# Mutating a minibinder against a Paenibacillus transcriptional repressor

Target sequence: MAQSDLNQALQHIRSKNIPLTPQRYALLEYLYTRDSYTTVKDICDALNERYPHINATSVYSSLHVFKQLGLVRELAVNDTFLRYEAAICS

Starting binder sequence: NESEEEFEFEEFEKMLKRLLKIAAKAVKKFRKELKKAGGDEEEIQARVKDFIKKEFPEDLSLEEKELLFFAIIELLRQ

A model of the two together, with the target as the first chain:
Amino acid sequence: MAQSDLNQALQHIRSKNIPLTPQRYALLEYLYTRDSYTTVKDICDALNERYPHINATSVYSSLHVFKQLGLVRELAVNDTFLRYEAAICS
Amino acid sequence: NESEEEFEFEEFEKMLKRLLKIAAKAVKKFRKELKKAGGDEEEIQARVKDFIKKEFPEDLSLEEKELLFFAIIELLRQ
Repeated sequence: MAQSDLNQALQHIRSKNIPLTPQRYALLEYLYTRDSYTTVKDICDALNERYPHINATSVYSSLHVFKQLGLVRELAVNDTFLRYEAAICS
Repeated sequence: NESEEEFEFEEFEKMLKRLLKIAAKAVKKFRKELKKAGGDEEEIQARVKDFIKKEFPEDLSLEEKELLFFAIIELLRQ
């Protein structure tokens, strides 16, 4: 189920000729294996173990790409940082 | 349309580079303020949010303001 949604998202990226770096793959995988929305800070913290140089600006850049492709939803929650979640759900 | 999609991503990248330049300039100011605050990061974050709000009230989207905020904070931690 989560793997099936992730595979669908990956297929969508490939169909758009968008570069899929290891960091972008890890970000997409992280969002697609969660049950709830999260923040850029949480994403950075989760991914820094494997990618110590990943930072908020690189995460925002990838999220922008995914949002434009319909793979990620961006949520504004009252007076707090933006939230992000997988947009493809089965 | 690949051409329109490539143009949109290129425009985002240009905006990102512009925001990083703004962040680098702002860091010089906030590095002094951080020393005065004794390393109180929460106080400095509030001042950075206020700076962005006052300097770019209608120029930046919510996403761009958050990006600028984190760019400044990350540079201050270096």

The target is a transcriptional repressor from Paenibacillus, or possibly one domain of it, and the binder is a 78-residue minibinder. The site on the target includes a helical face carrying Ala56, Thr57, Tyr60, Ser61, His64, Val65 and Gln68, a loop from Ala76 to Leu82, and a patch around Ile18, Thr21 and Arg24.

All structures and effects on binding are computed estimates, not measurements. Each trial mutates the incumbent, the best design so far, and is compared with it.

## Trial 1: Glu74→Phe

With Glu74→Phe in place, the binder is predicted to bind the target worse. The mutation replaces an acid in binder helix 3 with an aromatic ring. Neither the starting design nor the variant is placed reliably on the target, so no contact explains the decline.

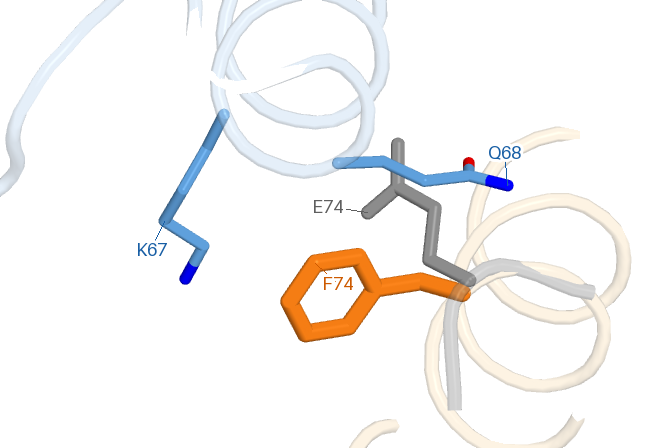
Glu74→Phe near target Lys67 and Gln68, with the old binder laid onto the new pose, the old side chain gray, the new one orange and target residues blue. The close-ups each come from a single predicted structure, whose polar contacts are dashed; the discussion ignores those that don't recur across predictions.

## Trial 2: Phe9→Trp

Relative to the incumbent, Phe9→Trp makes the modelled interaction weaker. This binder loop position stays aromatic but gains bulk and a hydrogen-bond donor. The binding geometry is uncertain with either ring, and the mutation is dropped.

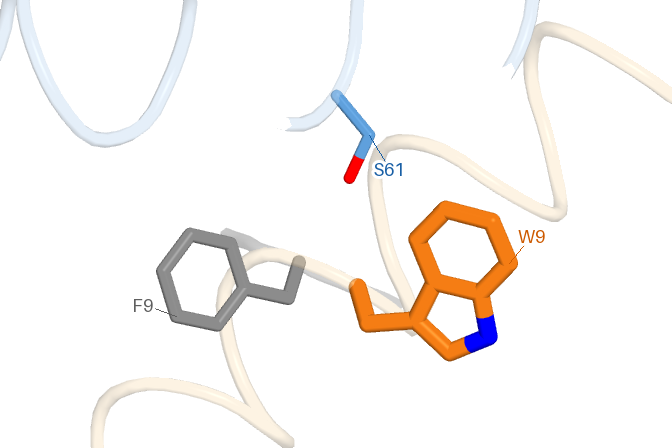
Phe9→Trp near target Ser61, with the old binder laid onto the new pose.

## Trial 3: Glu5→Gln and Glu74→His

Glu5→Gln and Glu74→His leave the binder with lower predicted affinity. They remove negative charge from a binder loop and from helix 3, respectively, while keeping both positions polar. No dependable pose emerges, and their effects cannot be separated.

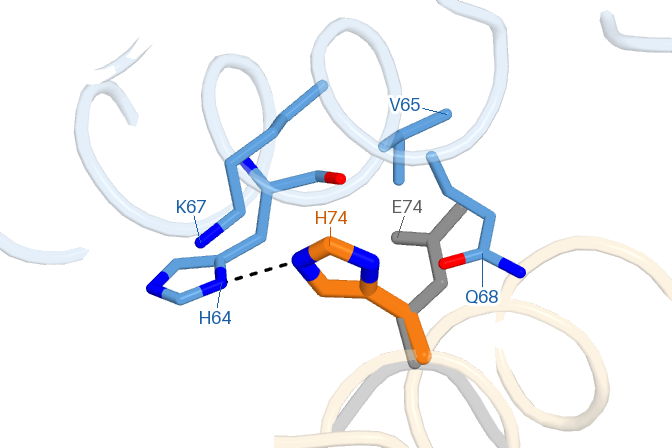
Glu74→His near target His64, Val65, Lys67 and Gln68, with the old binder laid onto the new pose.

## Trial 4: Glu8→Thr and Phe9→Met

With Glu8→Thr and Phe9→Met in place, computed binding falls. In the binder loop, an acid becomes a short, branched alcohol and the neighbouring ring becomes a flexible hydrophobic chain. The complex remains too uncertain to supply a reason.

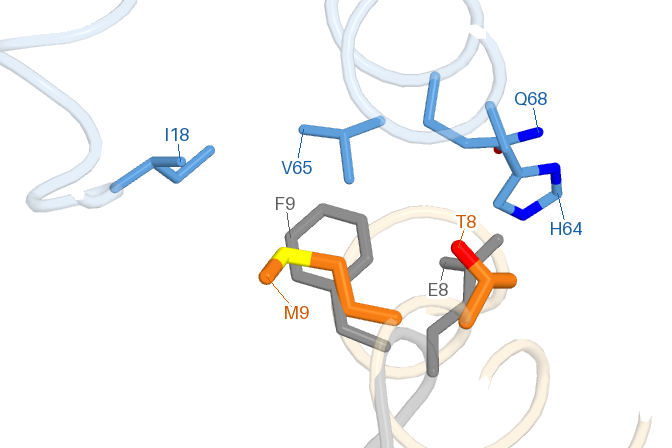
Glu8→Thr and Phe9→Met with target Ile18, His64, Val65 and Gln68.

## Trial 5: Glu66→Trp

The binder carrying Glu66→Trp is expected to bind less well. A large indole replaces a carboxylate in helix 3, changing size, charge and hydrogen bonding at once. Neither side chain can be assigned partners on the target at this stage.

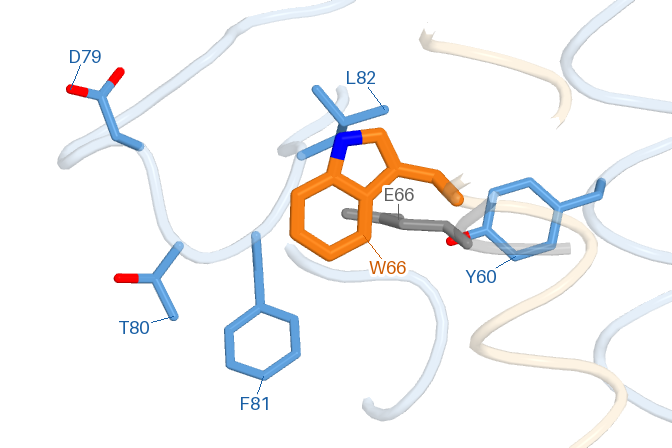
Glu66→Trp with target Tyr60 and Asp79 to Leu82.

## Trial 6: Glu5→His and Leu62→Lys

Compared with the incumbent, Glu5→His and Leu62→Lys weaken the predicted interaction. The binder loses an acid from its loop and trades a hydrophobic side chain in helix 3 for an amine. Its orientation on the target stays unresolved, as does the cause of the loss.

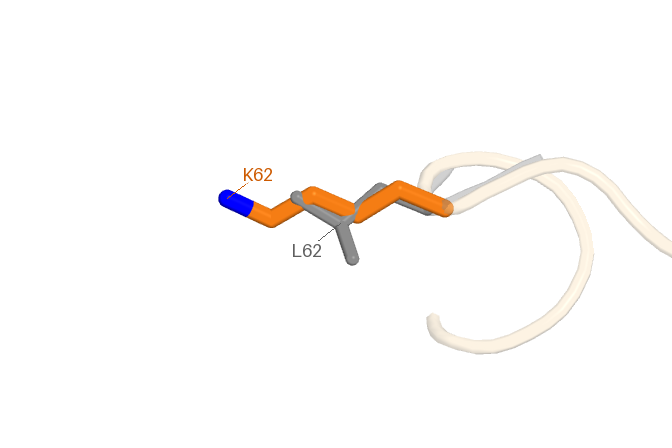
Leu62→Lys, with the old binder laid onto the new pose and no target residue close enough to draw.

## Trial 7: Glu5→Met and Glu74→Arg

Glu5→Met and Glu74→Arg render the design a poorer predicted binder. The loop position becomes hydrophobic and the helix 3 position reverses its charge, again without interpretable contacts. Phenylalanine, histidine and arginine at binder position 74 all accompany declines, although only phenylalanine is tested alone.

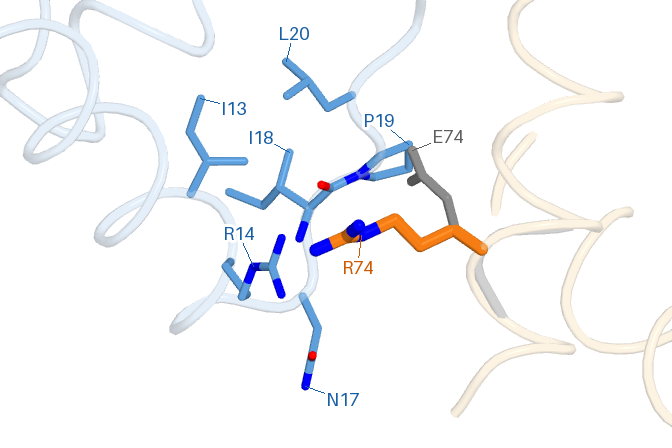
Glu74→Arg near target Ile13, Arg14 and Asn17 to Leu20, with the old binder laid onto the new pose.

## Trial 8: Phe12→Asp and Glu63→Asp

With Phe12→Asp and Glu63→Asp, modelled binding drops. Binder helix 1 loses a ring, and an acid in helix 3 is shortened. Aspartate is generally a poor helix former, which may contribute, but there is no reliable complex to examine. The starting design remains the incumbent.

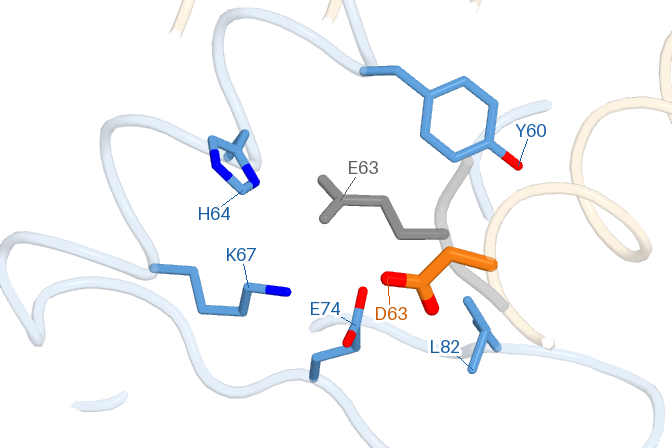
Glu63→Asp with target Tyr60, His64, Lys67, Glu74 and Leu82.

## Trial 9: Leu62→Arg and Glu63→Tyr

With Leu62→Arg and Glu63→Tyr in place, the binder is predicted to bind better. The old helix 3 residues have no assignable contacts, whereas the variant takes up a defined position on the target. Binder Arg62 lies against target Ala76 and Leu82 and hydrogen-bonds to the backbone of Asn78 and Thr80. Binder Tyr63 rests against target Tyr60 and hydrogen-bonds to its backbone.

Arginine plausibly suits the target loop because its long stem offers nonpolar surface while its guanidinium can donate to several backbone carbonyls. Tyrosine likewise combines packing with hydrogen bonding. The trial does not apportion the gain, and both mutations pass into the new incumbent.

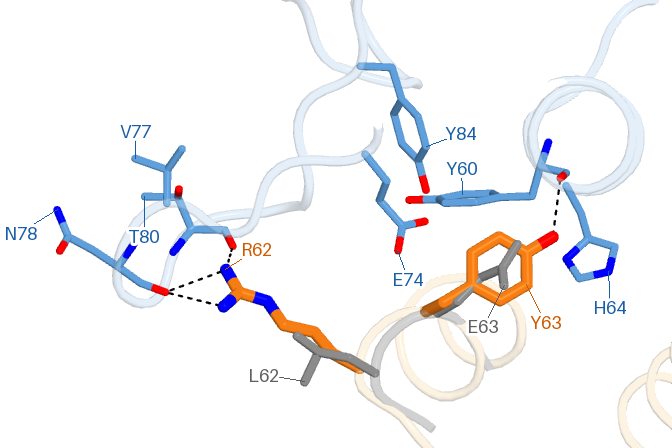
Leu62→Arg and Glu63→Tyr with target Tyr60, His64, Glu74, Val77, Asn78, Thr80 and Tyr84.

## Trial 10: Glu55→Lys and Glu66→Thr

Relative to the incumbent, Glu55→Lys and Glu66→Thr make the computed interaction far weaker. Binder Glu55, in helix 2, has no persistent target contact. Binder Glu66 hydrogen-bonds to target Tyr60 and the Leu82 backbone while nestling among Tyr60, Phe81 and Leu82.

The variant loses its defined pose. Threonine is probably too short to span these partners, although the charge reversal at position 55 may also contribute. Neither mutation is kept.

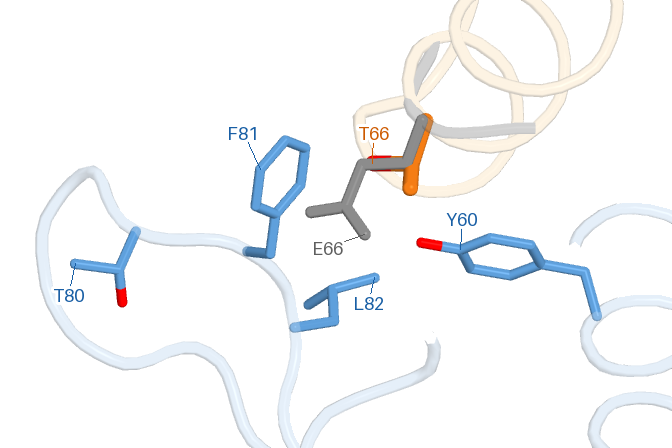
Glu66→Thr with target Tyr60, Thr80, Phe81 and Leu82, the variant laid onto the earlier design's pose.

## Trial 11: Glu2→Ser and Glu5→Gln

Glu2→Ser and Glu5→Gln leave predicted affinity about the same. In the incumbent's N-terminal loop, Glu2 grazes target Lys16 and Glu5 forms a salt bridge with it. Neither replacement holds a lasting contact, and the hydrogen bond from binder Glu8 to target Gln68 also disappears. These polar contacts seem to contribute little, perhaps because water competes for them. The incumbent is unchanged.

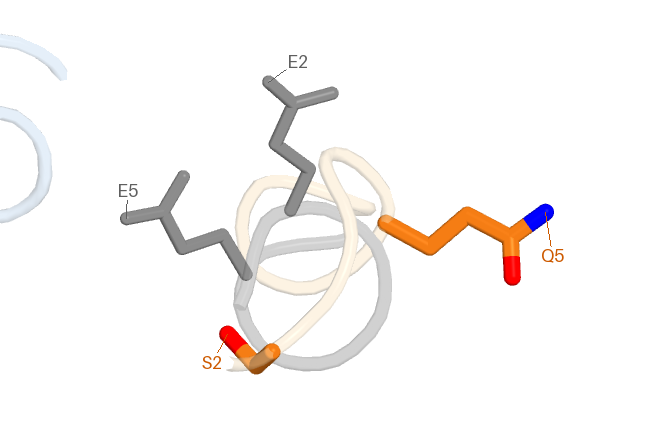
Glu2→Ser and Glu5→Gln, with the old binder laid onto the new pose and no target residue near enough to draw.

## Trial 12: Arg62→Asn

With Arg62→Asn in place, predicted binding falls sharply. Binder Arg62 engages target Ala76, Asn78, Thr80 and Leu82, but with asparagine the binder can no longer be placed reliably. Asparagine can donate hydrogen bonds too, so the loss suggests that arginine's reach, charge or guanidinium geometry matters. This single mutation isolates the importance of Arg62, which is retained.

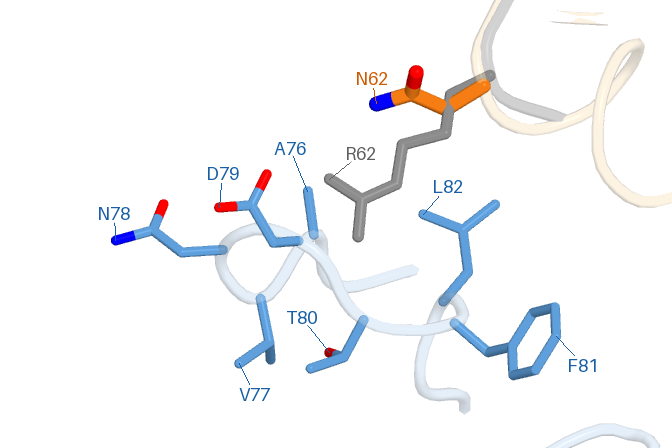
Arg62→Asn with target residues Ala76 to Leu82.

## Trial 13: Glu66→Ala and Glu74→Asp

The binder carrying Glu66→Ala and Glu74→Asp is expected to bind far worse. Both lie in helix 3. Alanine removes the carboxylate suited to bridging target Tyr60 and Leu82. Aspartate shortens binder Glu74, which contacts target Asn55 and Ala56 and hydrogen-bonds to the Ala56 backbone. The pose becomes uncertain, either mutation could contribute, and both are discarded.

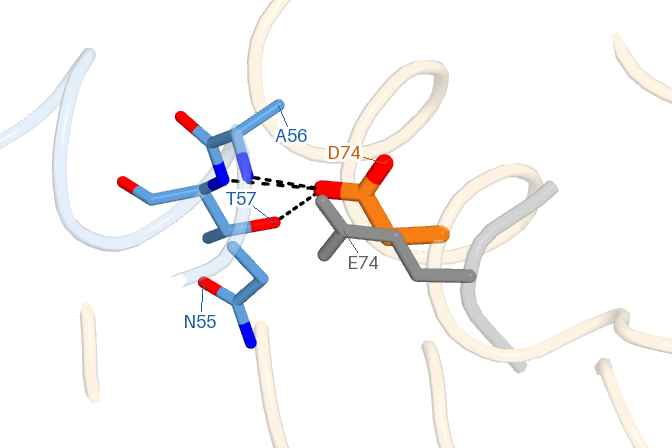
Glu74→Asp with target Asn55, Ala56 and Thr57.

## Trial 14: Glu66→Gln

Against the incumbent, Glu66→Gln makes the modelled interaction far weaker. Glutamine nearly matches glutamate in size, yet the defined arrangement against target Tyr60, Phe81 and Leu82 is lost. Length alone therefore appears insufficient. A carboxylate can accept strong hydrogen bonds from both a tyrosine hydroxyl and a backbone NH, whereas a neutral amide replaces one accepting oxygen with a donor. This inference also fits the threonine and alanine variants, and binder Glu66 stays.

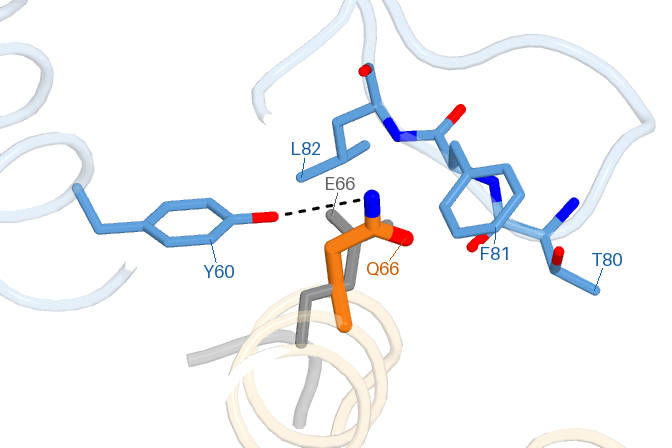
Glu66→Gln with target Tyr60, Thr80, Phe81 and Leu82.

## Trial 15: Ala71→Val

Ala71→Val gives the binder higher predicted affinity. This helix 3 residue only brushes target Thr57 before and after, so its own contact does not explain the gain. Elsewhere, binder Phe12 gains packing against target Tyr60, binder Leu16 meets target Thr57, and binder Lys53 forms a salt bridge with target Asp79. Binder Glu8 loses its hydrogen bond to target Gln68, and binder Glu74 loses its packing and hydrogen bond with target Ala56.

The bulkier valine may adjust how the helices sit together, bringing helices 1 and 2 into fuller contact with the target. The variant becomes the incumbent.

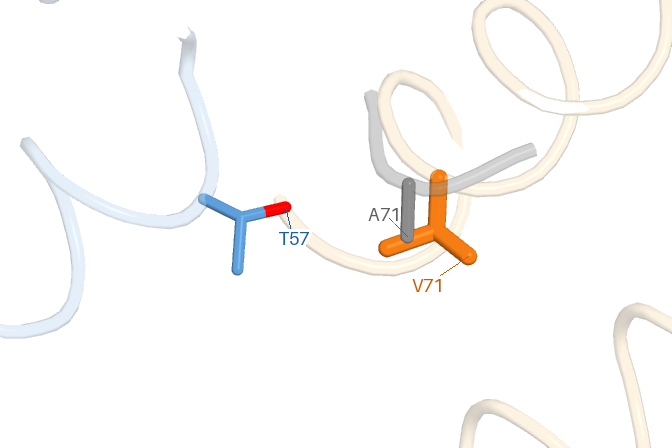
Ala71→Val with target Thr57.

## Trial 16: Phe9→Asp and Lys49→Met

With Phe9→Asp and Lys49→Met in place, computed binding rises greatly. In the binder loop, Phe9 lies against target Arg24 and Val65. Asp9 keeps the Val65 contact, gives up Arg24 and adds a hydrogen bond to target His64. In binder helix 2, Lys49 only skims target Phe81, whereas Met49 packs against it. Binder Phe7 also gains contact with target Ile18 and Val65, and binder Tyr63 with target His64.

An uncharged, flexible methionine plausibly suits the Phe81 ring better than lysine, while aspartate offers histidine a polar partner and may let the loop resettle. Neither mutation is tested alone, and both are kept.

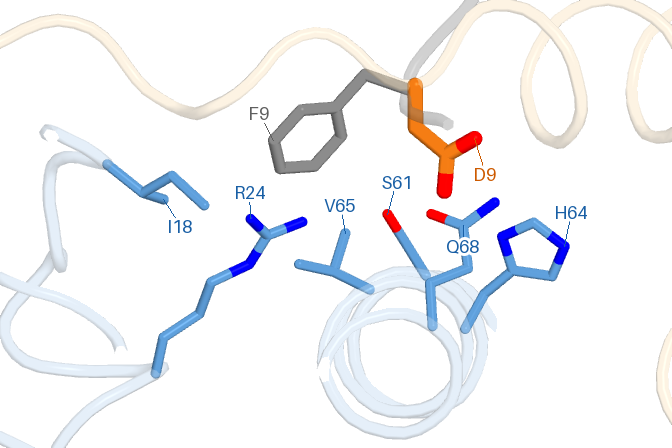
Phe9→Asp with target Ile18, Arg24, Ser61, His64, Val65 and Gln68.

## The design with Phe9→Asp, Lys49→Met, Leu62→Arg, Glu63→Tyr and Ala71→Val

The trial 16 variant is the best overall. It is predicted to bind far better than the starting design, and its interface is modelled with confidence.

Final binder sequence: NESEEEFEDEEFEKMLKRLLKIAAKAVKKFRKELKKAGGDEEEIQARVMDFIKKEFPEDLSRYEKELLFFVIIELLRQ

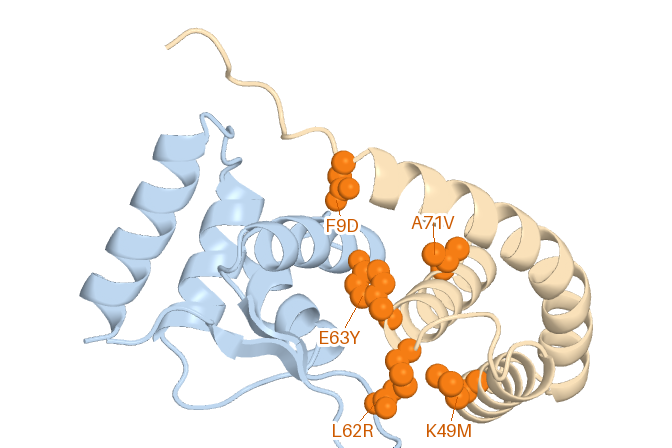
The final complex, with the target pale blue, the binder pale orange and side chains that differ from the start as orange spheres.

The predictions favor an interface centred on binder helix 3, spanning target Tyr60 and the Ala76 to Leu82 loop. The clearest preferences are arginine at position 62, to engage the loop backbone, and glutamate at 66, to link Tyr60 with Leu82. Aromatic and aliphatic side chains surround them: binder Tyr63, Leu67, Phe69 and Phe70 together cover target Ala56, Thr57, Tyr60, His64 and Phe81. Valine is favored over alanine at 71, apparently indirectly.

Beyond helix 3, the predictions favor the combination of a hydrophobic methionine at 49, against target Phe81, and a small acid at 9, beside target His64. Binder Phe7, Phe12 and Leu16 supply further packing. Binder Glu6 and Lys53 pair with target Arg24 and Asp79, respectively, and binder Glu11 hydrogen-bonds to target Gln68, although none of these supporting residues is tested alone.

The salt bridge to target Lys16 appears dispensable. The changes the predictions most clearly disfavor are shortening Arg62 to a neutral amide and removing the carboxylate of Glu66, even with a substitute of similar shape.